Editing a nanobody against a Nitrospirota restriction endonuclease domain-containing protein

Target sequence: MSTITREAGIQTLHDQVVSLVAQRWAKTVPSKVTINTDAERTRWAASDRSYPDVVGWSLSAGRNTIEWIAEVETEESLSEPDTQSRWREDAVLGVPFYLFVPKGHRETAQKLAAITGVTLNCVYEYFFLNATFQLS

Starting nanobody: EVQLVESGGGLVQAGGSLRLSCAASGFTVSNSLSTWYRQAPGKEREWVAAILSYDVLYYADSVKGRFTISRDNSKNTVYLQMNSLKPEDTAVYYCNVDKFRRGGPPDSYWGQGTQVTVSS

Folding the sequences together gives this model.
């Protein structure tokens, strides 16, 4: 049984970028990388659970420990107050927290993190050049 | 054609009040991240108050309870009401508006600054 059901033909830029980030990191980091592209698990105001878009796990005997997390934003999501609430909940995990934003949005994201009291380990900008996914 | 103009600064005694205005022309202040910053001589520029979309408000701890940010879309102006002023509030105050738009990065606008001096 599927853990998520989505209307046919809908794949958001957000989910595409989450997958591309995870693929890139899985090739270069000594962590197991998983993703959460399930939109119904984003946010409830009363929820104390965090579902980061990308999770890096360190492996130990009998248990997996979260080593780092990442969130992917779009132009639209950065202006939504619920986005900063998700960042605050993710930050409670106490692990390195990376943010991926569209090209040109790094400064705005850094301002929002500072204003809301969230510490980000790094903010990357993403874009496509000649159909190739790029990070800077 | 595009401007942000701060006004309302000046000299005031400790305990007094000032209201700063940040009037925009050439773009609207709606759907923006609007932030008041300040910079004292020899110090780094710091944010003090911000208003985001849907009028969600943020304040730095140093001004919480004394300053109030607001936005009046009909006058296309962002305000900072400063009460119970202290000498430590002496600085040049800057208005910054990051205007969200579709299909590109936000446009970022800065005013020239207005001096606030609080004497003891």
């Amino acid at each position: 049984m599927s853990t998520i059901t989505r209307e046919a033909g809908i794949q958001t830029l957000h989910d595409q970028v989450v997958s591309l980030v995870a693929q890139r990191w899985a090739k270069t980091v000594p962590s197991k990388v998983t993703i959460n592209t399930d939109a119904e698990r984003t946010r409830w105001a009363a929820s104390d659970r965090s579902y980061p878009d990308v999770v890096g796990w360190s492996l130990s005997a009998g248990r997996n420990t979260i080593e780092w997390i990442a969130e992917v934003e779009t132009e639209e999501s950065l202006s939504e107050p619920d986005t900063q609430s998700r960042w605050r909940e993710d930050a409670v995990l106490g692990v390195p927290f990376y943010l991926f934003v569209p090209k040109g949005h790094r400064e705005t994201a850094q301002k929002l993190a500072a204003i809301t009291g969230v510490t980000l380990n790094c903010v990357y900008e993403y874009f496509f050049l000649n159909a190739t996914f790029q990070l800077s | 054609e595009v401007q942000l103009v701060e006004s309302g600064g000046g000299l005031v005694q400790a305990g007094g009040s000032l209201r700063l205005s940040c009037a925009a022309s050439g773009f609207t202040v709606s759907n923006s991240l609007s932030t008041w910053y300040r910079q004292a001589p020899g110090k780094e520029r710091e944010w003090v108050a911000a208003i985001l979309s849907y009028d969600v408000l943020y304040y730095a701890d140093s001004v919480k309870g004394r300053f109030t940010i607001s936005r009046d879309n009909s006058k296309n102006t962002v305000y900072l009401q400063m009460n119970s002023l202290k000498p430590e509030d002496t600085a040049v105050y800057y208005c910054n508006v990051d205007k969200f738009r579709r299909g590109g990065p936000p446009d970022s606008y800065w005013g020239q600054g207005t001096q606030v001096t609080v004497s003891s």

The site is mostly helical, with target Ser79 and Pro81 on one stretch and Thr108, Lys111, Leu112 and Ile115 on another. The nanobody's CDR2 spans the two, while CDR3 reaches toward Glu75 and a loop carrying His105. Numbering is sequential along each chain, without an antibody scheme. All structures and binding effects here come from computer modelling rather than measurement.

Round 1. D98S is predicted to bind far more weakly than the start. Asp98 in CDR3 forms a salt bridge with target Lys111, which a short, neutral serine cannot replace. The variant has no reliable pose, so the lost charge pair is a likely cause but remains an inference.

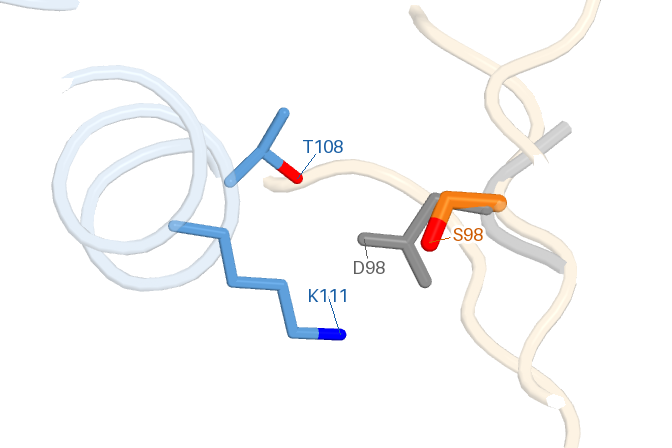
D98S overlaid on the earlier pose by target Thr108 and Lys111, with the old side chain gray, the new one orange and target residues blue. Dashes in these pictures mark polar contacts in a single prediction; a bond that most other predictions lack is treated as absent in the text.

Round 2. A50P+S53A+P106R is predicted to diminish binding greatly. In CDR2, Ala50 sits against target Ile115 and Ser53 grazes Ser79 and Pro81, while Pro106 in CDR3 rests on target His105 and Thr108. Proline could distort the strand and arginine could crowd its site, but no dependable pose emerges to test either idea.

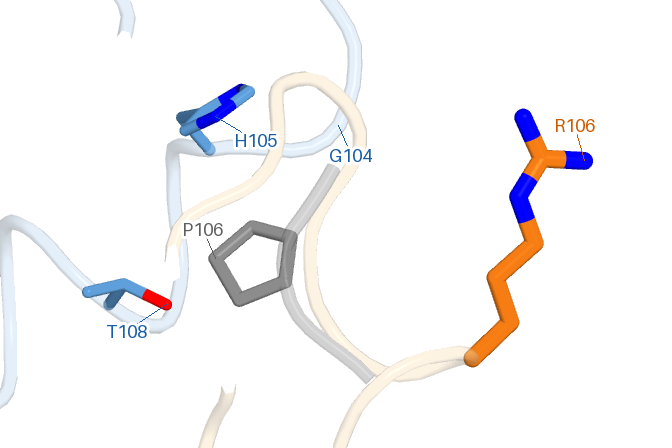
P106R overlaid on the earlier pose, near target Gly104, His105 and Thr108.

Round 3. With T35G+F100G+P106A, predicted affinity decreases sharply and the placement becomes uncertain. All three side chains shrink. Thr35 in CDR1 only brushes target Ile115, but Phe100 in CDR3 covers target Ser79 and Thr108. Losing that ring and loosening the loop could be costly, though the edits cannot be separated.

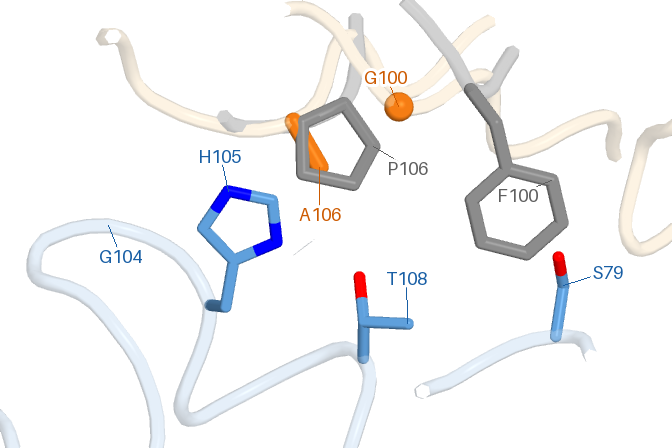
P106A and F100G with target Ser79, Gly104, His105 and Thr108.

Round 4. S53T is predicted to bind more tightly and becomes the running best. Where serine made only glancing contact, threonine packs against target Ser79 and hydrogen bonds to its backbone. The added methyl plausibly fills space and steadies the hydroxyl. Binder Gly104 also gains a backbone hydrogen bond to target His105.

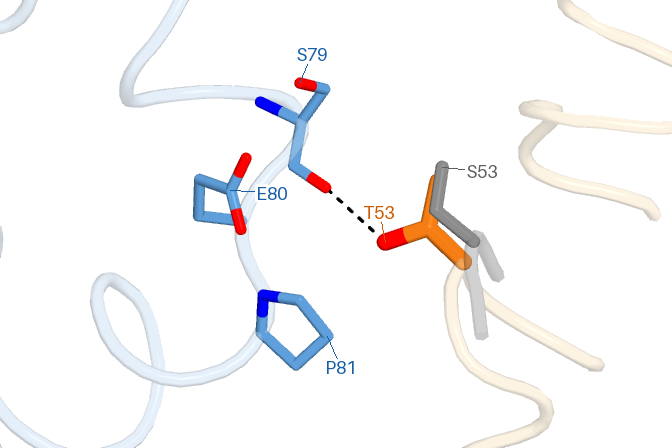
S53T beside target Ser79, Glu80 and Pro81.

Round 5. L52M+Y58Q+N96H makes the modelled interaction much weaker. In CDR2, Met52 lies on target Gln84, whereas leucine lay on Leu112. Gln58 keeps target Ile115 but loses tyrosine's contact with Thr116 and hydrogen bond to Arg88. His96 in CDR3 preserves asparagine's hydrogen bond to target Lys111, so poorer CDR2 packing is the likelier explanation.

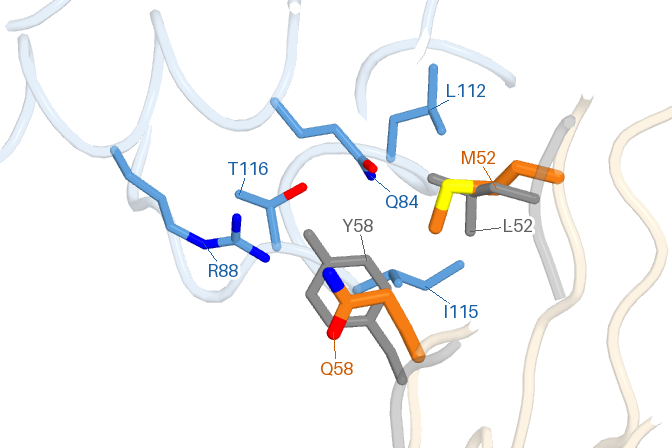
Y58Q and L52M with target Gln84, Arg88, Leu112, Ile115 and Thr116.

Round 6. G104R is predicted to be neutral, so the running best stands. Glycine's backbone hydrogen bonds to target Glu75 and His105 fade to light contact, and arginine makes no salt bridge. New hydrogen bonds, from binder Asp98 to target Thr108 and binder Ser108 to target Lys111, may compensate.

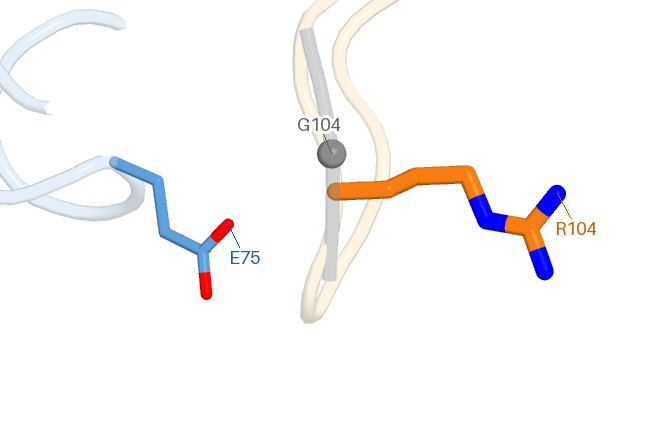
G104R near target Glu75.

Round 7. G104Y leaves predicted affinity about the same and is not kept. Tyrosine loses and gains the same bonds as arginine. With two such different side chains behaving alike, this CDR3 position probably offers them little to grip.

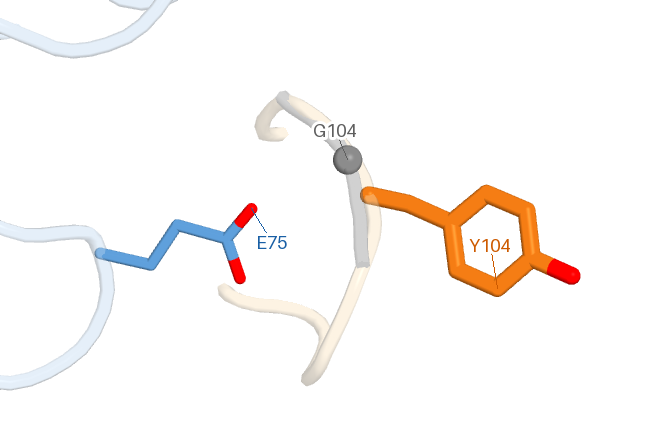
G104Y near target Glu75.

Round 8. L52F+L57T+R102S is predicted to boost binding, and all three edits enter the running best. Phe52 keeps leucine's contact with target Leu112 and adds Ser79, Glu80 and Pro81, its broad ring bridging both parts of the site. CDR2 position 57 has no lasting target contact before or after, and Ser102 in CDR3 gives up arginine's salt bridge to target Glu76. The ring looks the likeliest contributor, although this round does not isolate it.

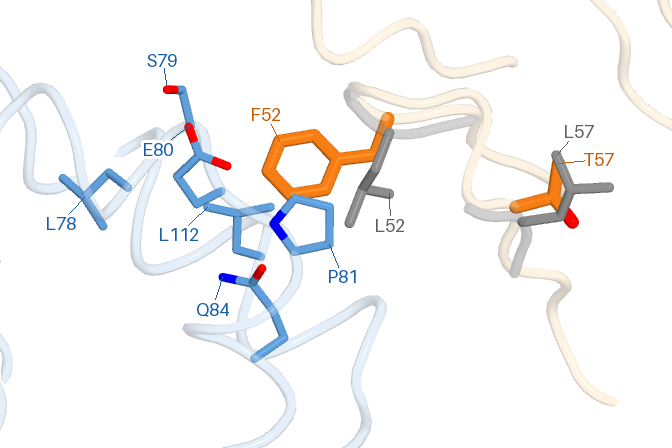
L52F and L57T with target Leu78, Ser79, Glu80, Pro81, Gln84 and Leu112.

Round 9. Y58M is predicted to be strongly deleterious. Methionine still touches target Ile115, as tyrosine did, and adds Gln84, so the contacts do not explain the drop. Perhaps a flat, rigid ring covers this surface better than a flexible chain.

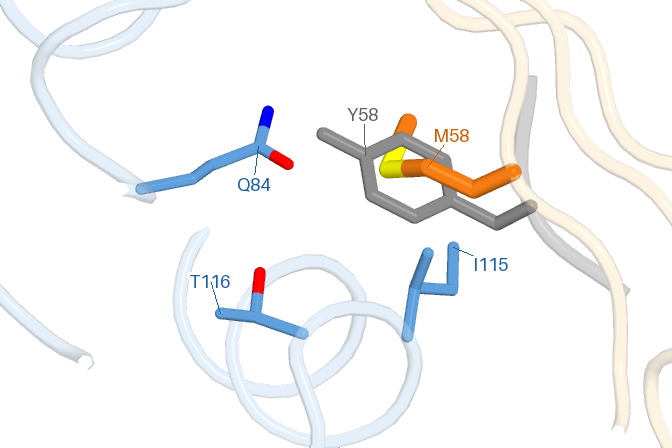
Y58M with target Gln84, Ile115 and Thr116.

Round 10. For V56F+Y58D+S108T, predicted affinity decreases steeply, and no trustworthy pose is found. Val56 in CDR2 fits against target Pro81, where phenylalanine may be too bulky, and Ser108 in CDR3 merely skims target Lys111. Asp58 would put a charge beside greasy target Ile115, a plausible but unproven culprit.

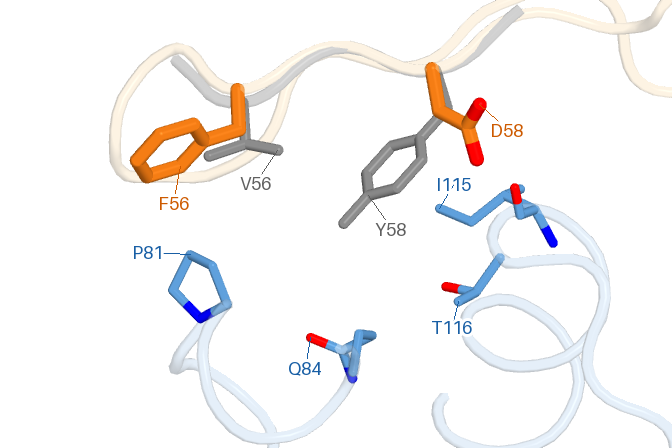
V56F and Y58D overlaid on the earlier pose, by target Pro81, Gln84, Ile115 and Thr116.

Round 11. S108G is predicted to bind more weakly. Both residues hardly touch target Lys111, and the changes appear elsewhere. Binder Gly103 and Gly104 lose their backbone hydrogen bonds to target Glu75, and binder Pro105 leaves target Gly104, despite gains at binder Thr53 and Asp98. The serine may help hold CDR3 in shape.

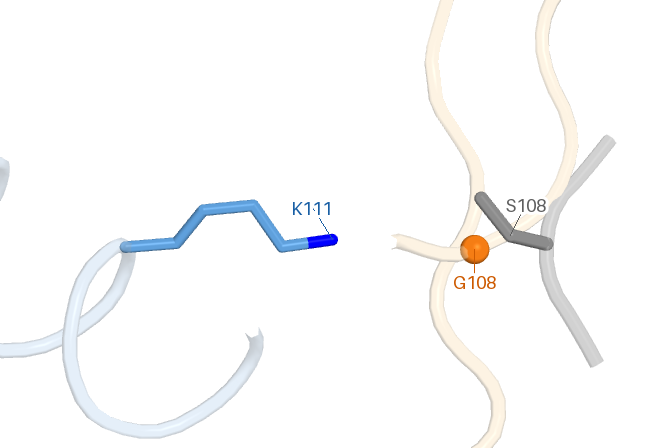
S108G near target Lys111.

Round 12. With F52V, the modelled interaction gets weaker. Phenylalanine's packing on target Ser79, Glu80, Pro81 and Leu112 shrinks to faint contact with Pro81, Leu112 and Ile115. Valine is hydrophobic but apparently too short to span the gap.

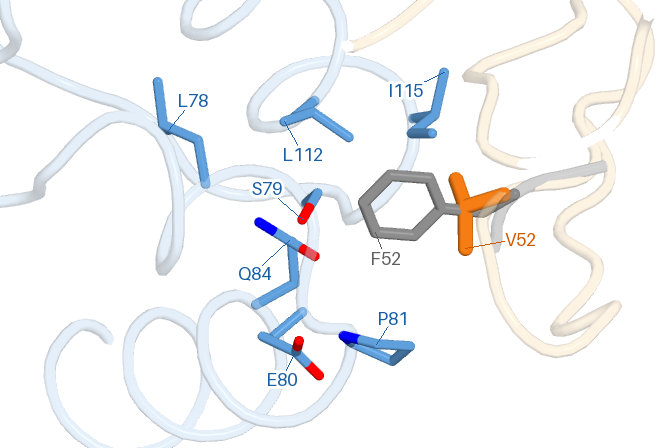
F52V amid target Leu78, Ser79, Glu80, Pro81, Gln84, Leu112 and Ile115.

Round 13. The reversion T53S is predicted to diminish binding. Serine retains the hydrogen bond to the backbone of target Ser79 and even packs on Pro81, so that bond alone cannot explain threonine's advantage. Its branched shape may restrain CDR2 better.

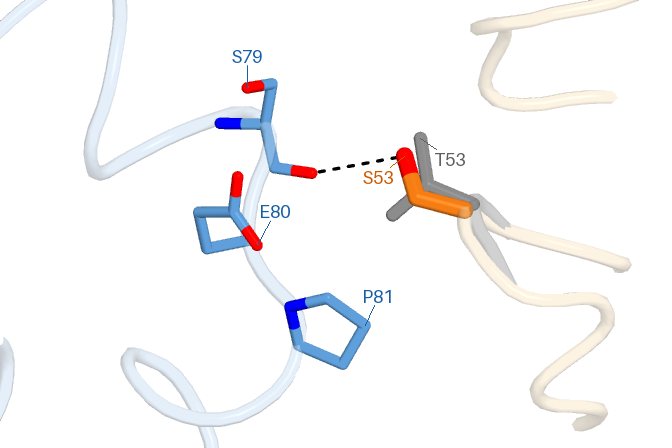
T53S beside target Ser79, Glu80 and Pro81.

Round 14. L33F+F52M+D98G is predicted to bind far more weakly, with no credible pose. It enlarges Leu33 in CDR1, which sits against target Lys111 and Leu112, and removes both the Phe52 ring and the Asp98 salt bridge. The last change echoes round 1, though any of the three could contribute.

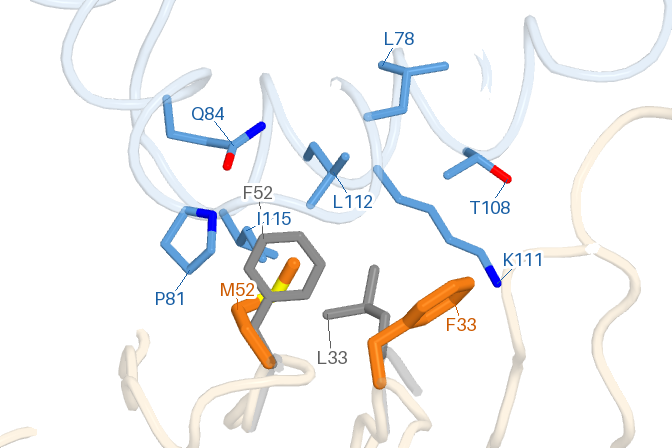
F52M and L33F overlaid on the earlier pose, around target Pro81, Thr108, Lys111, Leu112 and Ile115.

Round 15. F52N makes predicted affinity decrease markedly. Asparagine trades the ring's broad packing for a hydrogen bond to target Gln84. Binder Val56 also leaves target Pro81, and binder Pro106 leaves target Thr108. The new polar contact seems a poor substitute for covering a largely nonpolar patch.

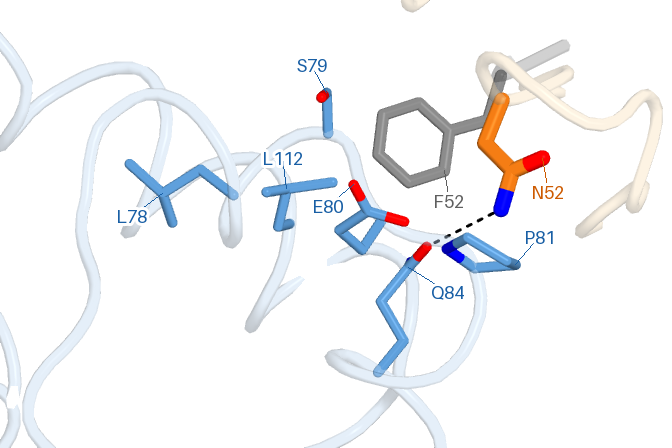
F52N amid target Leu78, Ser79, Glu80, Pro81, Gln84 and Leu112.

Round 16. P106V is predicted to be beneficial and joins the running best. Valine keeps proline's contact with target Thr108, adds His105, and forms a backbone-to-backbone hydrogen bond with target Gly104. Unlike proline it has a backbone NH, which may enable that bond. Binder Asp98 also engages target Thr108, while Tyr54 takes over from Phe52 against target Glu80.

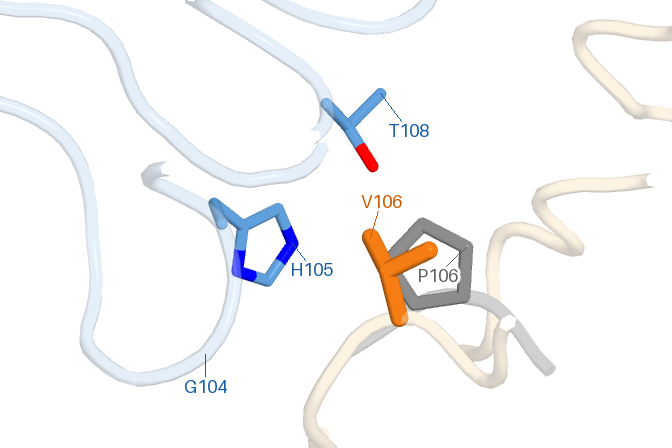
P106V with target Gly104, His105 and Thr108.

Round 17. F52S is predicted to bind more weakly. Serine only grazes target Ser79, leaving the ring's contacts with Pro81 and Leu112 unfilled. Binder Tyr54 loses its hydrogen bond to target Glu80, and binder Asp98 and Val106 stop packing on target Thr108, suggesting that the ring helps seat the wider interface.

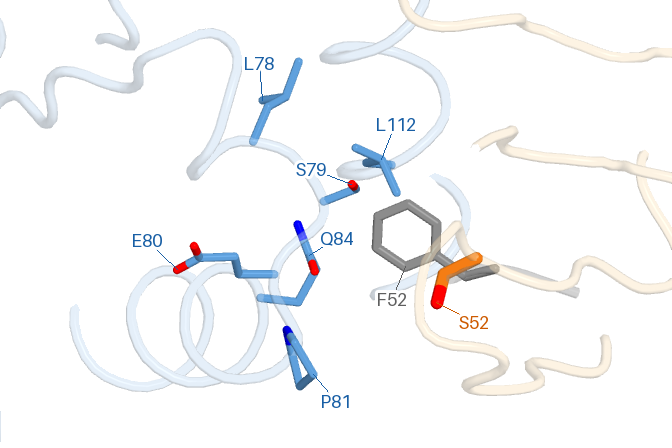
F52S amid target Leu78, Ser79, Glu80, Pro81, Gln84 and Leu112.

The overall best comes from round 16 and carries L52F+S53T+L57T+R102S+P106V. It has a confidently modelled interface and is predicted to bind far more tightly than the start.

Final nanobody: EVQLVESGGGLVQAGGSLRLSCAASGFTVSNSLSTWYRQAPGKEREWVAAIFTYDVTYYADSVKGRFTISRDNSKNTVYLQMNSLKPEDTAVYYCNVDKFRSGGPVDSYWGQGTQVTVSS

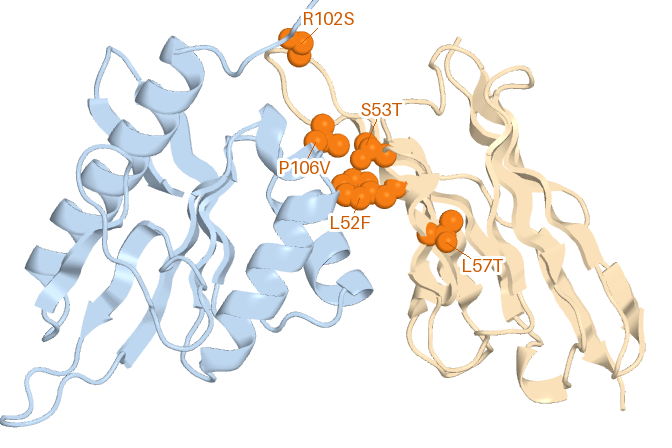
The final complex, with the target pale blue, the binder pale orange and side chains that differ from the start as orange spheres.

Against this target, the predictions favor broad nonpolar cover of Pro81, Leu112 and Ile115. On the binder, that means aromatic Phe52 and Tyr58, supported by Leu33, framework Trp47, Ala50 and Val56. Beside target Ser79, they prefer threonine to serine at binder position 53.

In CDR3, they favor acidic Asp98 facing target Lys111 and a compact, hydrophobic Val106 whose backbone pairs with target Gly104. Phe100 covers target Leu78, Ser79 and Thr108, though it is never tested alone. Binder position 104 tolerates large side chains without predicted gain. The changes to avoid are small or polar residues at binder position 52, loss of the ring at 58 or the charge at 98, and glycine at 108.